# Mutating a helical minibinder against heat shock factor-binding protein 1

The target, heat shock factor-binding protein 1 from *Dendroctonus ponderosae*: MVDVKDDMTNNDTESYGAANAADPKNVQELTQYVQSLLQTIQDKFQNMSDQILTRIDEMGTRIDDLEKNIGDLMTQAGVEAPDK

The starting minibinder: SMKKALKKLKKLRKEALKLFDEIKKMPLDEAIFTAGKLIKKLNEALGAFDEINEMAKKGEITDLETAKMLVDLIKDWVDFREKVKKEGKEMNS

Folding the sequences together gives this model.
Amino acid sequence: MVDVKDDMTNNDTESYGAANAADPKNVQELTQYVQSLLQTIQDKFQNMSDQILTRIDEMGTRIDDLEKNIGDLMTQAGVEAPDK
Amino acid sequence: SMKKALKKLKKLRKEALKLFDEIKKMPLDEAIFTAGKLIKKLNEALGAFDEINEMAKKGEITDLETAKMLVDLIKDWVDFREKVKKEGKEMNS
């Protein structure tokens, strides 16, 4: 991999900036960069989606606890416990 | 206070639902930013639920209006949780 990149970069630094999208090697490098960026963004979104689902599960636990606590209070007051 | 926490949860649910629905309609890079906002709102909601549960354990639910608000709020958050679990699988695929 590095040897192939060295062949491309031995021309000079201006080939990176001045060649534009017409050069096939510059197009390939841009495509690979965009694909890598898209993968990074997808991985970050996946991680954040997992965090959202984790928070939702924790919230389910809080809701279950609250339903129980309300039911206990209604029993103490002589009222039938609410449905779950 | 209990009613303050309930009003906060009511607002947070509306905001969280809006953010969740927006995520599905936007480009992935914008969805990441909006997902961060949603996570922050969910963390705030978890905190408010913790406060309410502590108050309920201490018997601080002292009137019927507050109990009714709790029941309604529970139903709303259950609906939201189920929506996110169902549709969140699409976000993971």

The site is a helical stretch of the target, roughly Ile41 to Met74, and the loop that follows. It mixes hydrophobic side chains with polar and charged ones. All structures and binding effects here are computed, and none is measured.

Each mutant is compared with the parent sequence, meaning the best design so far. Mutations always refer to the binder, and the starting design has no reliable bound pose.

## Leu28Phe, Asn53Tyr and Val78Ile

Predicted binding is weaker with Leu28Phe and Asn53Tyr in binder helix 2 and Val78Ile in helix 3. All three add bulk, but neither mutant nor parent docks convincingly, so there are no contacts to interpret.

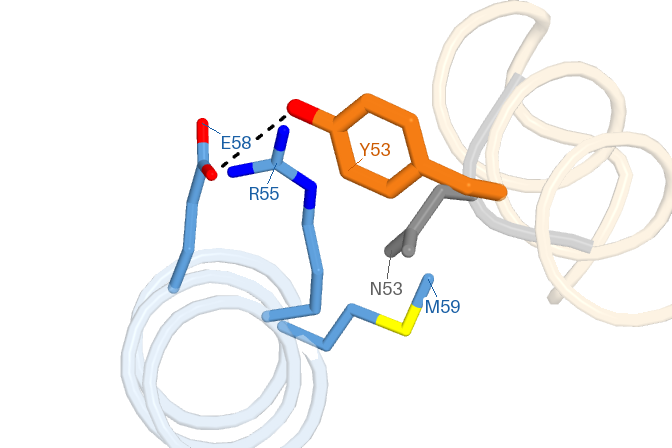
Asn53Tyr near target Arg55, Glu58 and Met59, with the old binder laid onto the new pose; close-ups show old side chains in gray, new ones in orange and target residues in blue. Only one of the repeated predictions is pictured each time, with dashes for its possible hydrogen bonds; the text goes by what most predictions agree on, which may be fewer bonds.

## Asn53Gln

Asn53Gln on its own weakens predicted binding. The amide is retained on a longer side chain, but the pose remains too uncertain to supply a reason.

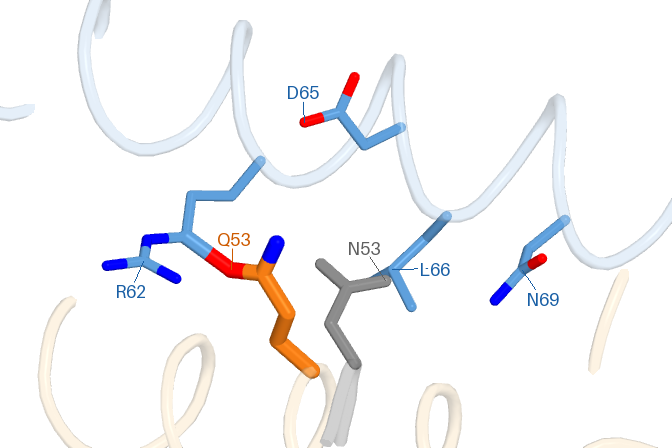
Asn53Gln with target Arg62, Asp65, Leu66 and Asn69.

## Ile39Gly

With Ile39Gly, also in helix 2, predicted binding is weaker. Glycine removes a hydrophobic side chain and tends to destabilize helices, though without a settled pose either explanation is a guess.

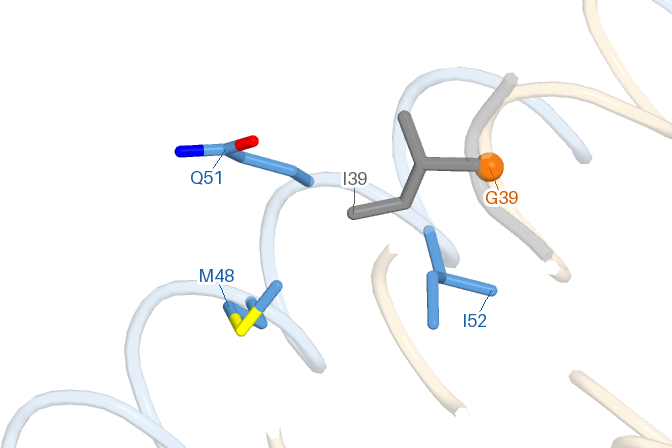
Ile39Gly with target Met48, Gln51 and Ile52.

## Ala35Met

Ala35Met makes predicted binding much stronger. A confident pose appears, with the new methionine in helix 2 lying against target Phe45, Met48, Ser49 and Ile52. Its long, flexible side chain probably fills a largely hydrophobic patch that alanine is too short to cover. This mutant becomes the parent sequence.

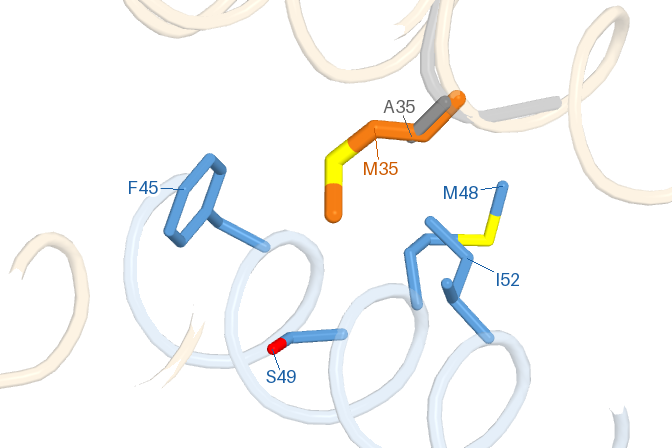
Ala35Met with target Phe45, Met48, Ser49 and Ile52.

## Leu42Val and Arg81Lys

Together, Leu42Val and Arg81Lys give much weaker predicted binding. In helix 2, Leu42 reaches target Ile52, Arg55 and Ile56, whereas the shorter valine keeps only Arg55. In helix 3, Arg81 rests on target Ile56, Met59 and Gly60 and hydrogen-bonds to the Ile56 backbone. Lysine loses that bond and the Gly60 contact.

Binder Lys85 gains a salt bridge to target Asp57, evidently too little to compensate. Both mutations loosen the hold around target Ile56, and either could be responsible.

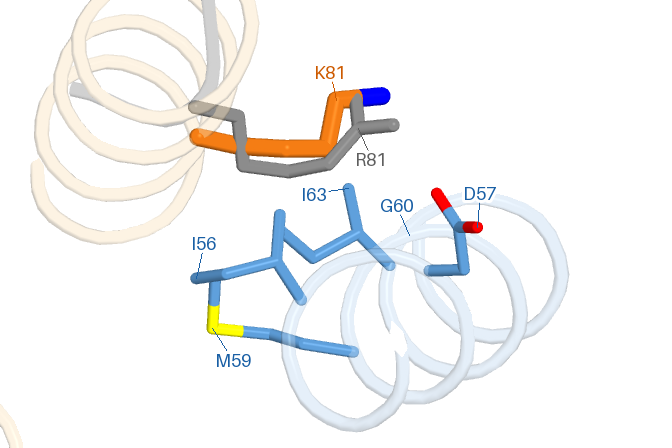
Arg81Lys with target Ile56, Asp57, Met59, Gly60 and Ile63.

## Phe49Leu and Asp50Asn

The helix 2 pair Phe49Leu and Asp50Asn weakens predicted binding. The phenylalanine ring spans target Met59, Arg62, Ile63 and Leu66, while leucine touches only Arg62. Neutralizing Asp50 turns its salt bridge with target Arg62 into a hydrogen bond. Contacts shift both ways elsewhere, but the lost hydrophobic coverage and charge pairing are the likeliest costs.

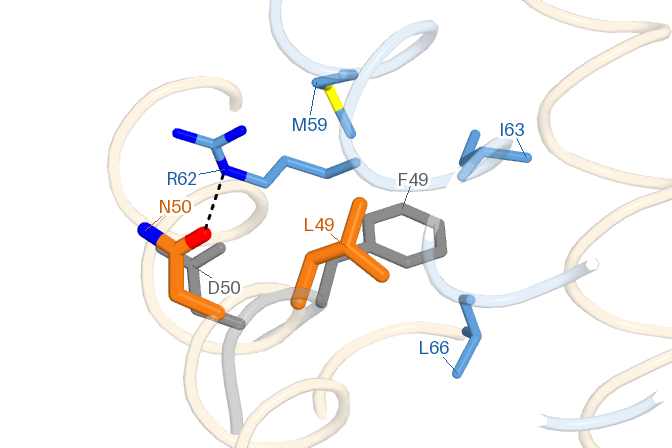
Phe49Leu and Asp50Asn with target Met59, Arg62, Ile63 and Leu66.

## Leu28Pro and Ala56Val

Predicted binding is stronger for Leu28Pro with Ala56Val, at opposite ends of helix 2. Ala56 only grazes target Leu66, Asn69 and Leu73, whereas the larger valine sits firmly on Leu66, Asn69 and Ile70. Proline, generally well tolerated at the start of a helix, keeps leucine's contact with target Phe45 but gives up Ile41 and Gln42.

Binder Asp29 picks up target Ile41, while binder Ile32 leaves Phe45 and binder Asn53 loses its hydrogen bonds to the target backbone. The valine's packing is a plausible source of the gain, though neither mutation is tested alone. Both are carried forward.

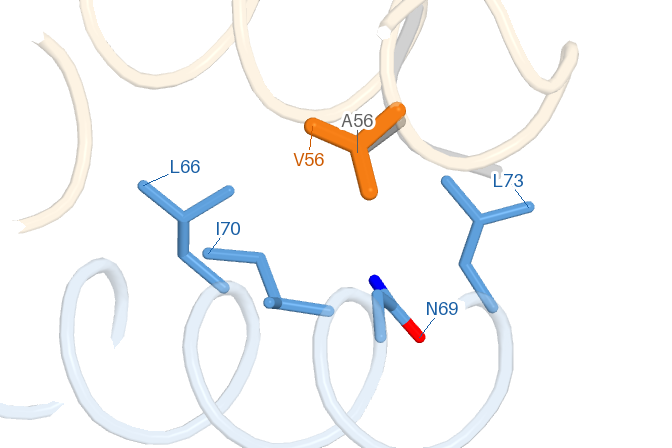
Ala56Val with target Leu66, Asn69, Ile70 and Leu73.

## Ile23Pro

Ile23Pro leaves predicted binding much weaker. Neither residue at this helix 1 position makes lasting contact with the target, so the effect is presumably indirect. Proline lacks the amide hydrogen that a helix needs and may distort the scaffold. Binder Asp29 and Leu46 lose target Ile41 and Arg62, respectively, although binder Ile32 regains Phe45.

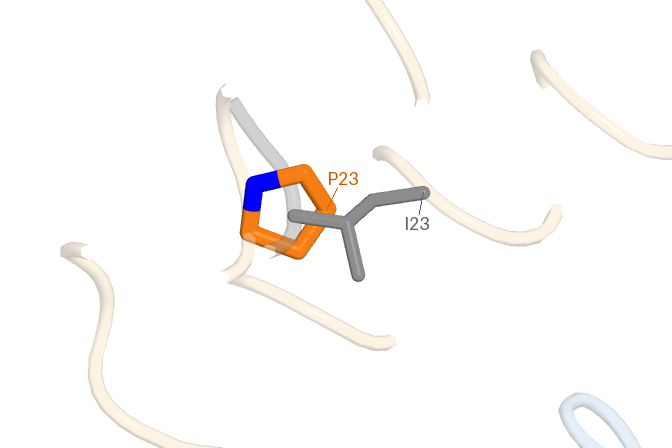
Ile23Pro, with no target residue close enough to draw.

## Ile39Leu, Leu46Asp and Asn92His

Combining Ile39Leu, Leu46Asp and Asn92His gives much weaker predicted binding. At position 39, leucine keeps target Gln51 and Ile52 but loses Met48. Leu46, midway along helix 2, lies across target Arg55, Glu58, Met59 and Arg62. Aspartate forms salt bridges with the arginines but packs only against Arg62. At the end of helix 3, histidine turns a glancing contact into hydrogen bonds with target Gln46 and Asp50.

Binder Leu42 and Phe49 also lose packing against the arginines. The new polar bonds apparently cannot replace the nonpolar contact, though the blame cannot be assigned to one mutation.

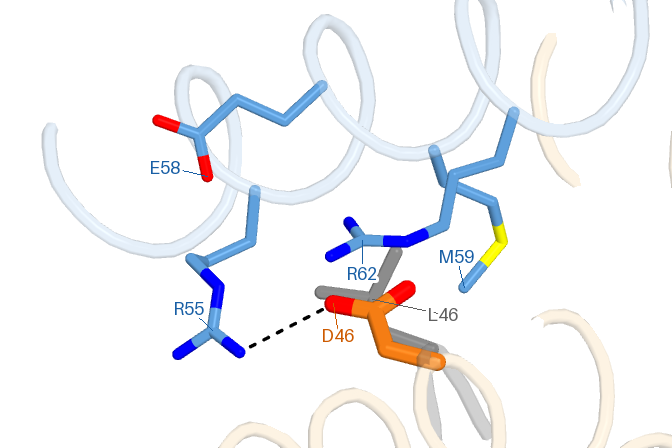
Leu46Asp with target Arg55, Glu58, Met59 and Arg62.

## Asn43Gly and Arg81Gln

Predicted binding becomes much weaker with Asn43Gly and Arg81Gln. Glycine removes the Asn43 hydrogen bond to target Arg55 and may loosen helix 2. Glutamine keeps the packing and backbone bond to target Ile56, but loses Gly60 and the salt bridge that Arg81 makes to target Asp57 in this parent. Binder Ile39 gains contact with Arg55 and binder Lys85 pairs with Asp57, yet these seem to be poor substitutes.

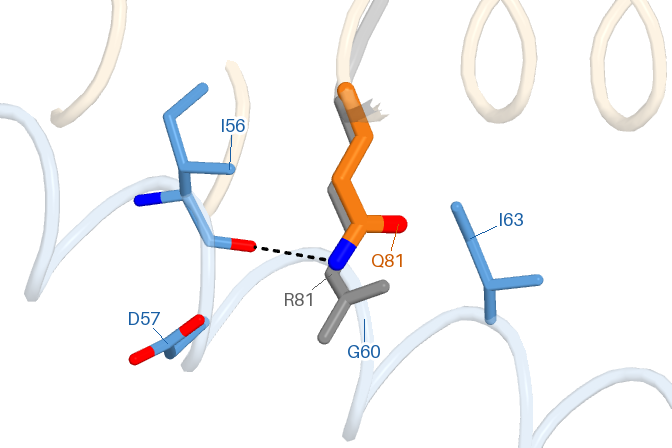
Arg81Gln with target Ile56, Asp57, Gly60 and Ile63.

## Asn43Gln, Leu46Gln and Val84Leu

The mutant carrying Asn43Gln, Leu46Gln and Val84Leu is predicted to bind much more weakly, and it no longer has a dependable pose. In the parent, Asn43 bonds to target Arg55, Leu46 covers the surface around target Met59, and Val84 in helix 3 touches target Ile56. A polar residue at 46 is one suspect, but the longer side chains at 43 and 84 may also fit poorly.

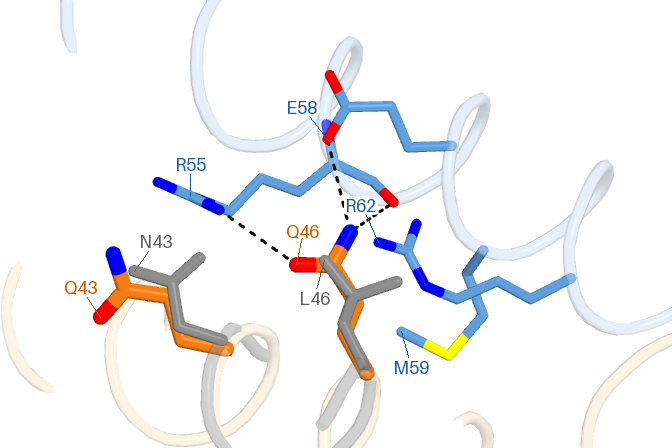
Leu46Gln and Asn43Gln with target Arg55, Glu58, Met59 and Arg62.

## Leu46Phe

Leu46Phe alone makes predicted binding much weaker. Phenylalanine touches the same target residues as leucine (Arg55, Glu58, Met59 and Arg62), so the contacts do not explain the loss. Alongside the aspartate and glutamine mutants, this suggests that leucine's size and shape matter as well as its hydrophobicity.

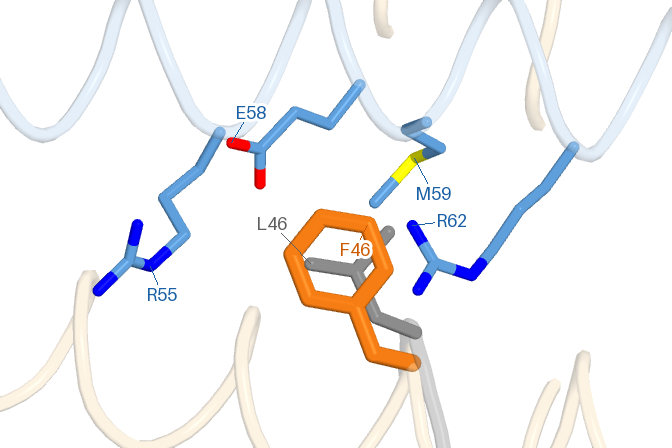
Leu46Phe with target Arg55, Glu58, Met59 and Arg62.

## Asn92Ser

Predicted binding is essentially unchanged by Asn92Ser. Asparagine only brushes target Gln46, Ser49 and Leu53, and serine makes no persistent contact, so this end of helix 3 probably contributes little. The parent sequence is retained.

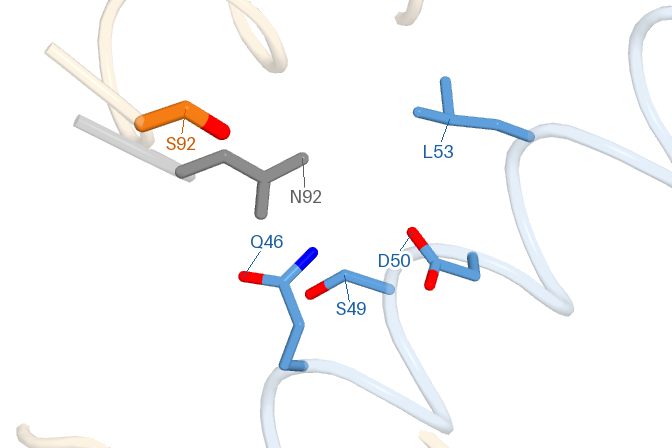
Asn92Ser with target Gln46, Ser49, Asp50 and Leu53.

## Pro28Gln, Met35Phe and Lys57Tyr

Pro28Gln, Met35Phe and Lys57Tyr, all in helix 2, together give much weaker predicted binding. No reliable pose remains. In the parent, Pro28 and Met35 both contact target Phe45, and Lys57 lies against target Asn69. A rigid ring may not fit where methionine can bend, which would agree with the sensitivity of position 35, but the other mutations could also contribute.

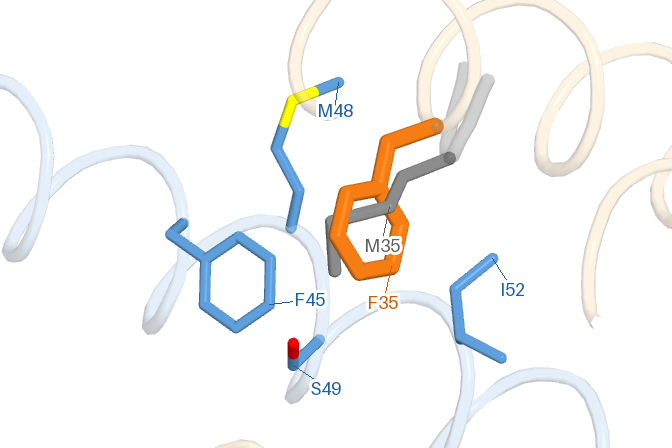
Met35Phe with target Phe45, Met48, Ser49 and Ile52.

## Leu6Met, Met69Glu and Ile74Asn

With Leu6Met, Met69Glu and Ile74Asn, predicted binding is stronger. Positions 6 in helix 1 and 69 in helix 3 have no stable target contact before or after. Ile74, in helix 3, rests on target Leu66 and Glu67. Asparagine instead packs against Ile63 and Leu66 and hydrogen-bonds to the Ile63 backbone.

Binder Asn53 also recovers its bonds to the backbone of target Arg62 and Leu66, and gains contact with Asp65. These short amides may help fix the binder's position along the target helix, although indirect effects from positions 6 and 69 remain possible. All three mutations enter the parent sequence.

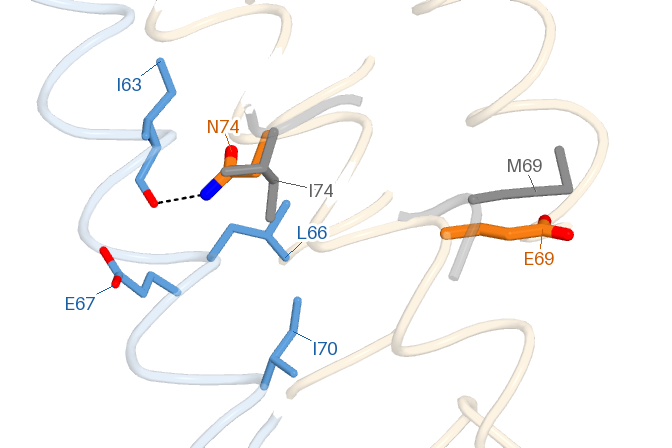
Ile74Asn and Met69Glu with target Ile63, Leu66, Glu67 and Ile70.

## Asn53Gln and Asn74Ile

Asn53Gln with the reversion Asn74Ile yields much weaker predicted binding. Glutamine keeps only the packing on target Leu66, losing the Asp65 contact and the hydrogen bonds to Asn69 and the backbone. Isoleucine touches target Ile63, Leu66 and Glu67, but its side chain cannot hydrogen-bond.

Binder Lys57, Val71 and Trp77 also lose target Asn69, Ile70 and Ile63, respectively. The result supports a role for the asparagines without separating their contributions.

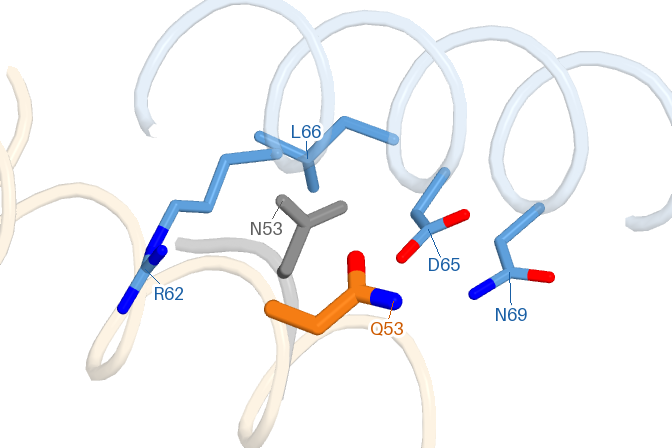
Asn53Gln with target Arg62, Asp65, Leu66 and Asn69.

## The resulting design and what the target favors

The best design carries Leu6Met, Leu28Pro, Ala35Met, Ala56Val, Met69Glu and Ile74Asn. Its modelled interface is confident, and its predicted binding is much stronger than that of the start.

Its sequence: SMKKAMKKLKKLRKEALKLFDEIKKMPPDEAIFTMGKLIKKLNEALGAFDEINEMVKKGEITDLETAKELVDLNKDWVDFREKVKKEGKEMNS

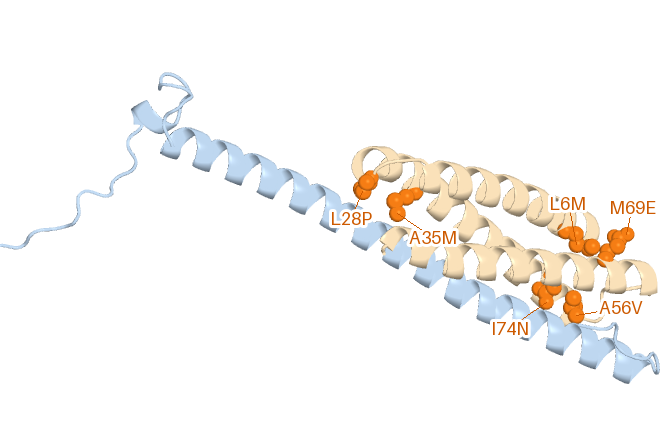
The final complex, with the target in pale blue, the binder in pale orange and side chains that differ from the start as orange spheres.

The predictions favor well-fitted hydrophobic side chains along the target helix. The clearest cases are methionine at binder position 35, against target Phe45, Met48 and Ile52, and leucine at 46, across target Met59 and the flanking arginines. Combined mutants also support binder Leu42 on target Ile52 and Ile56, binder Phe49 on target Met59, Ile63 and Leu66, and binder Val56 on target Leu66 and Ile70.

Around that packing, the models favor polar groups with the right reach. Binder Asn43 meets target Arg55, binder Asp50 pairs with target Arg62, and binder Asn53, Asn74 and Arg81 bond to the target backbone. Position 92 appears to matter little.

The predictions argue against shrinking the central hydrophobic residues, putting an aromatic or polar side chain at 46, lengthening Asn53, or introducing proline at 23 or glycine within helix 2. New salt bridges do not rescue predicted binding in any mutant here that gives up central packing.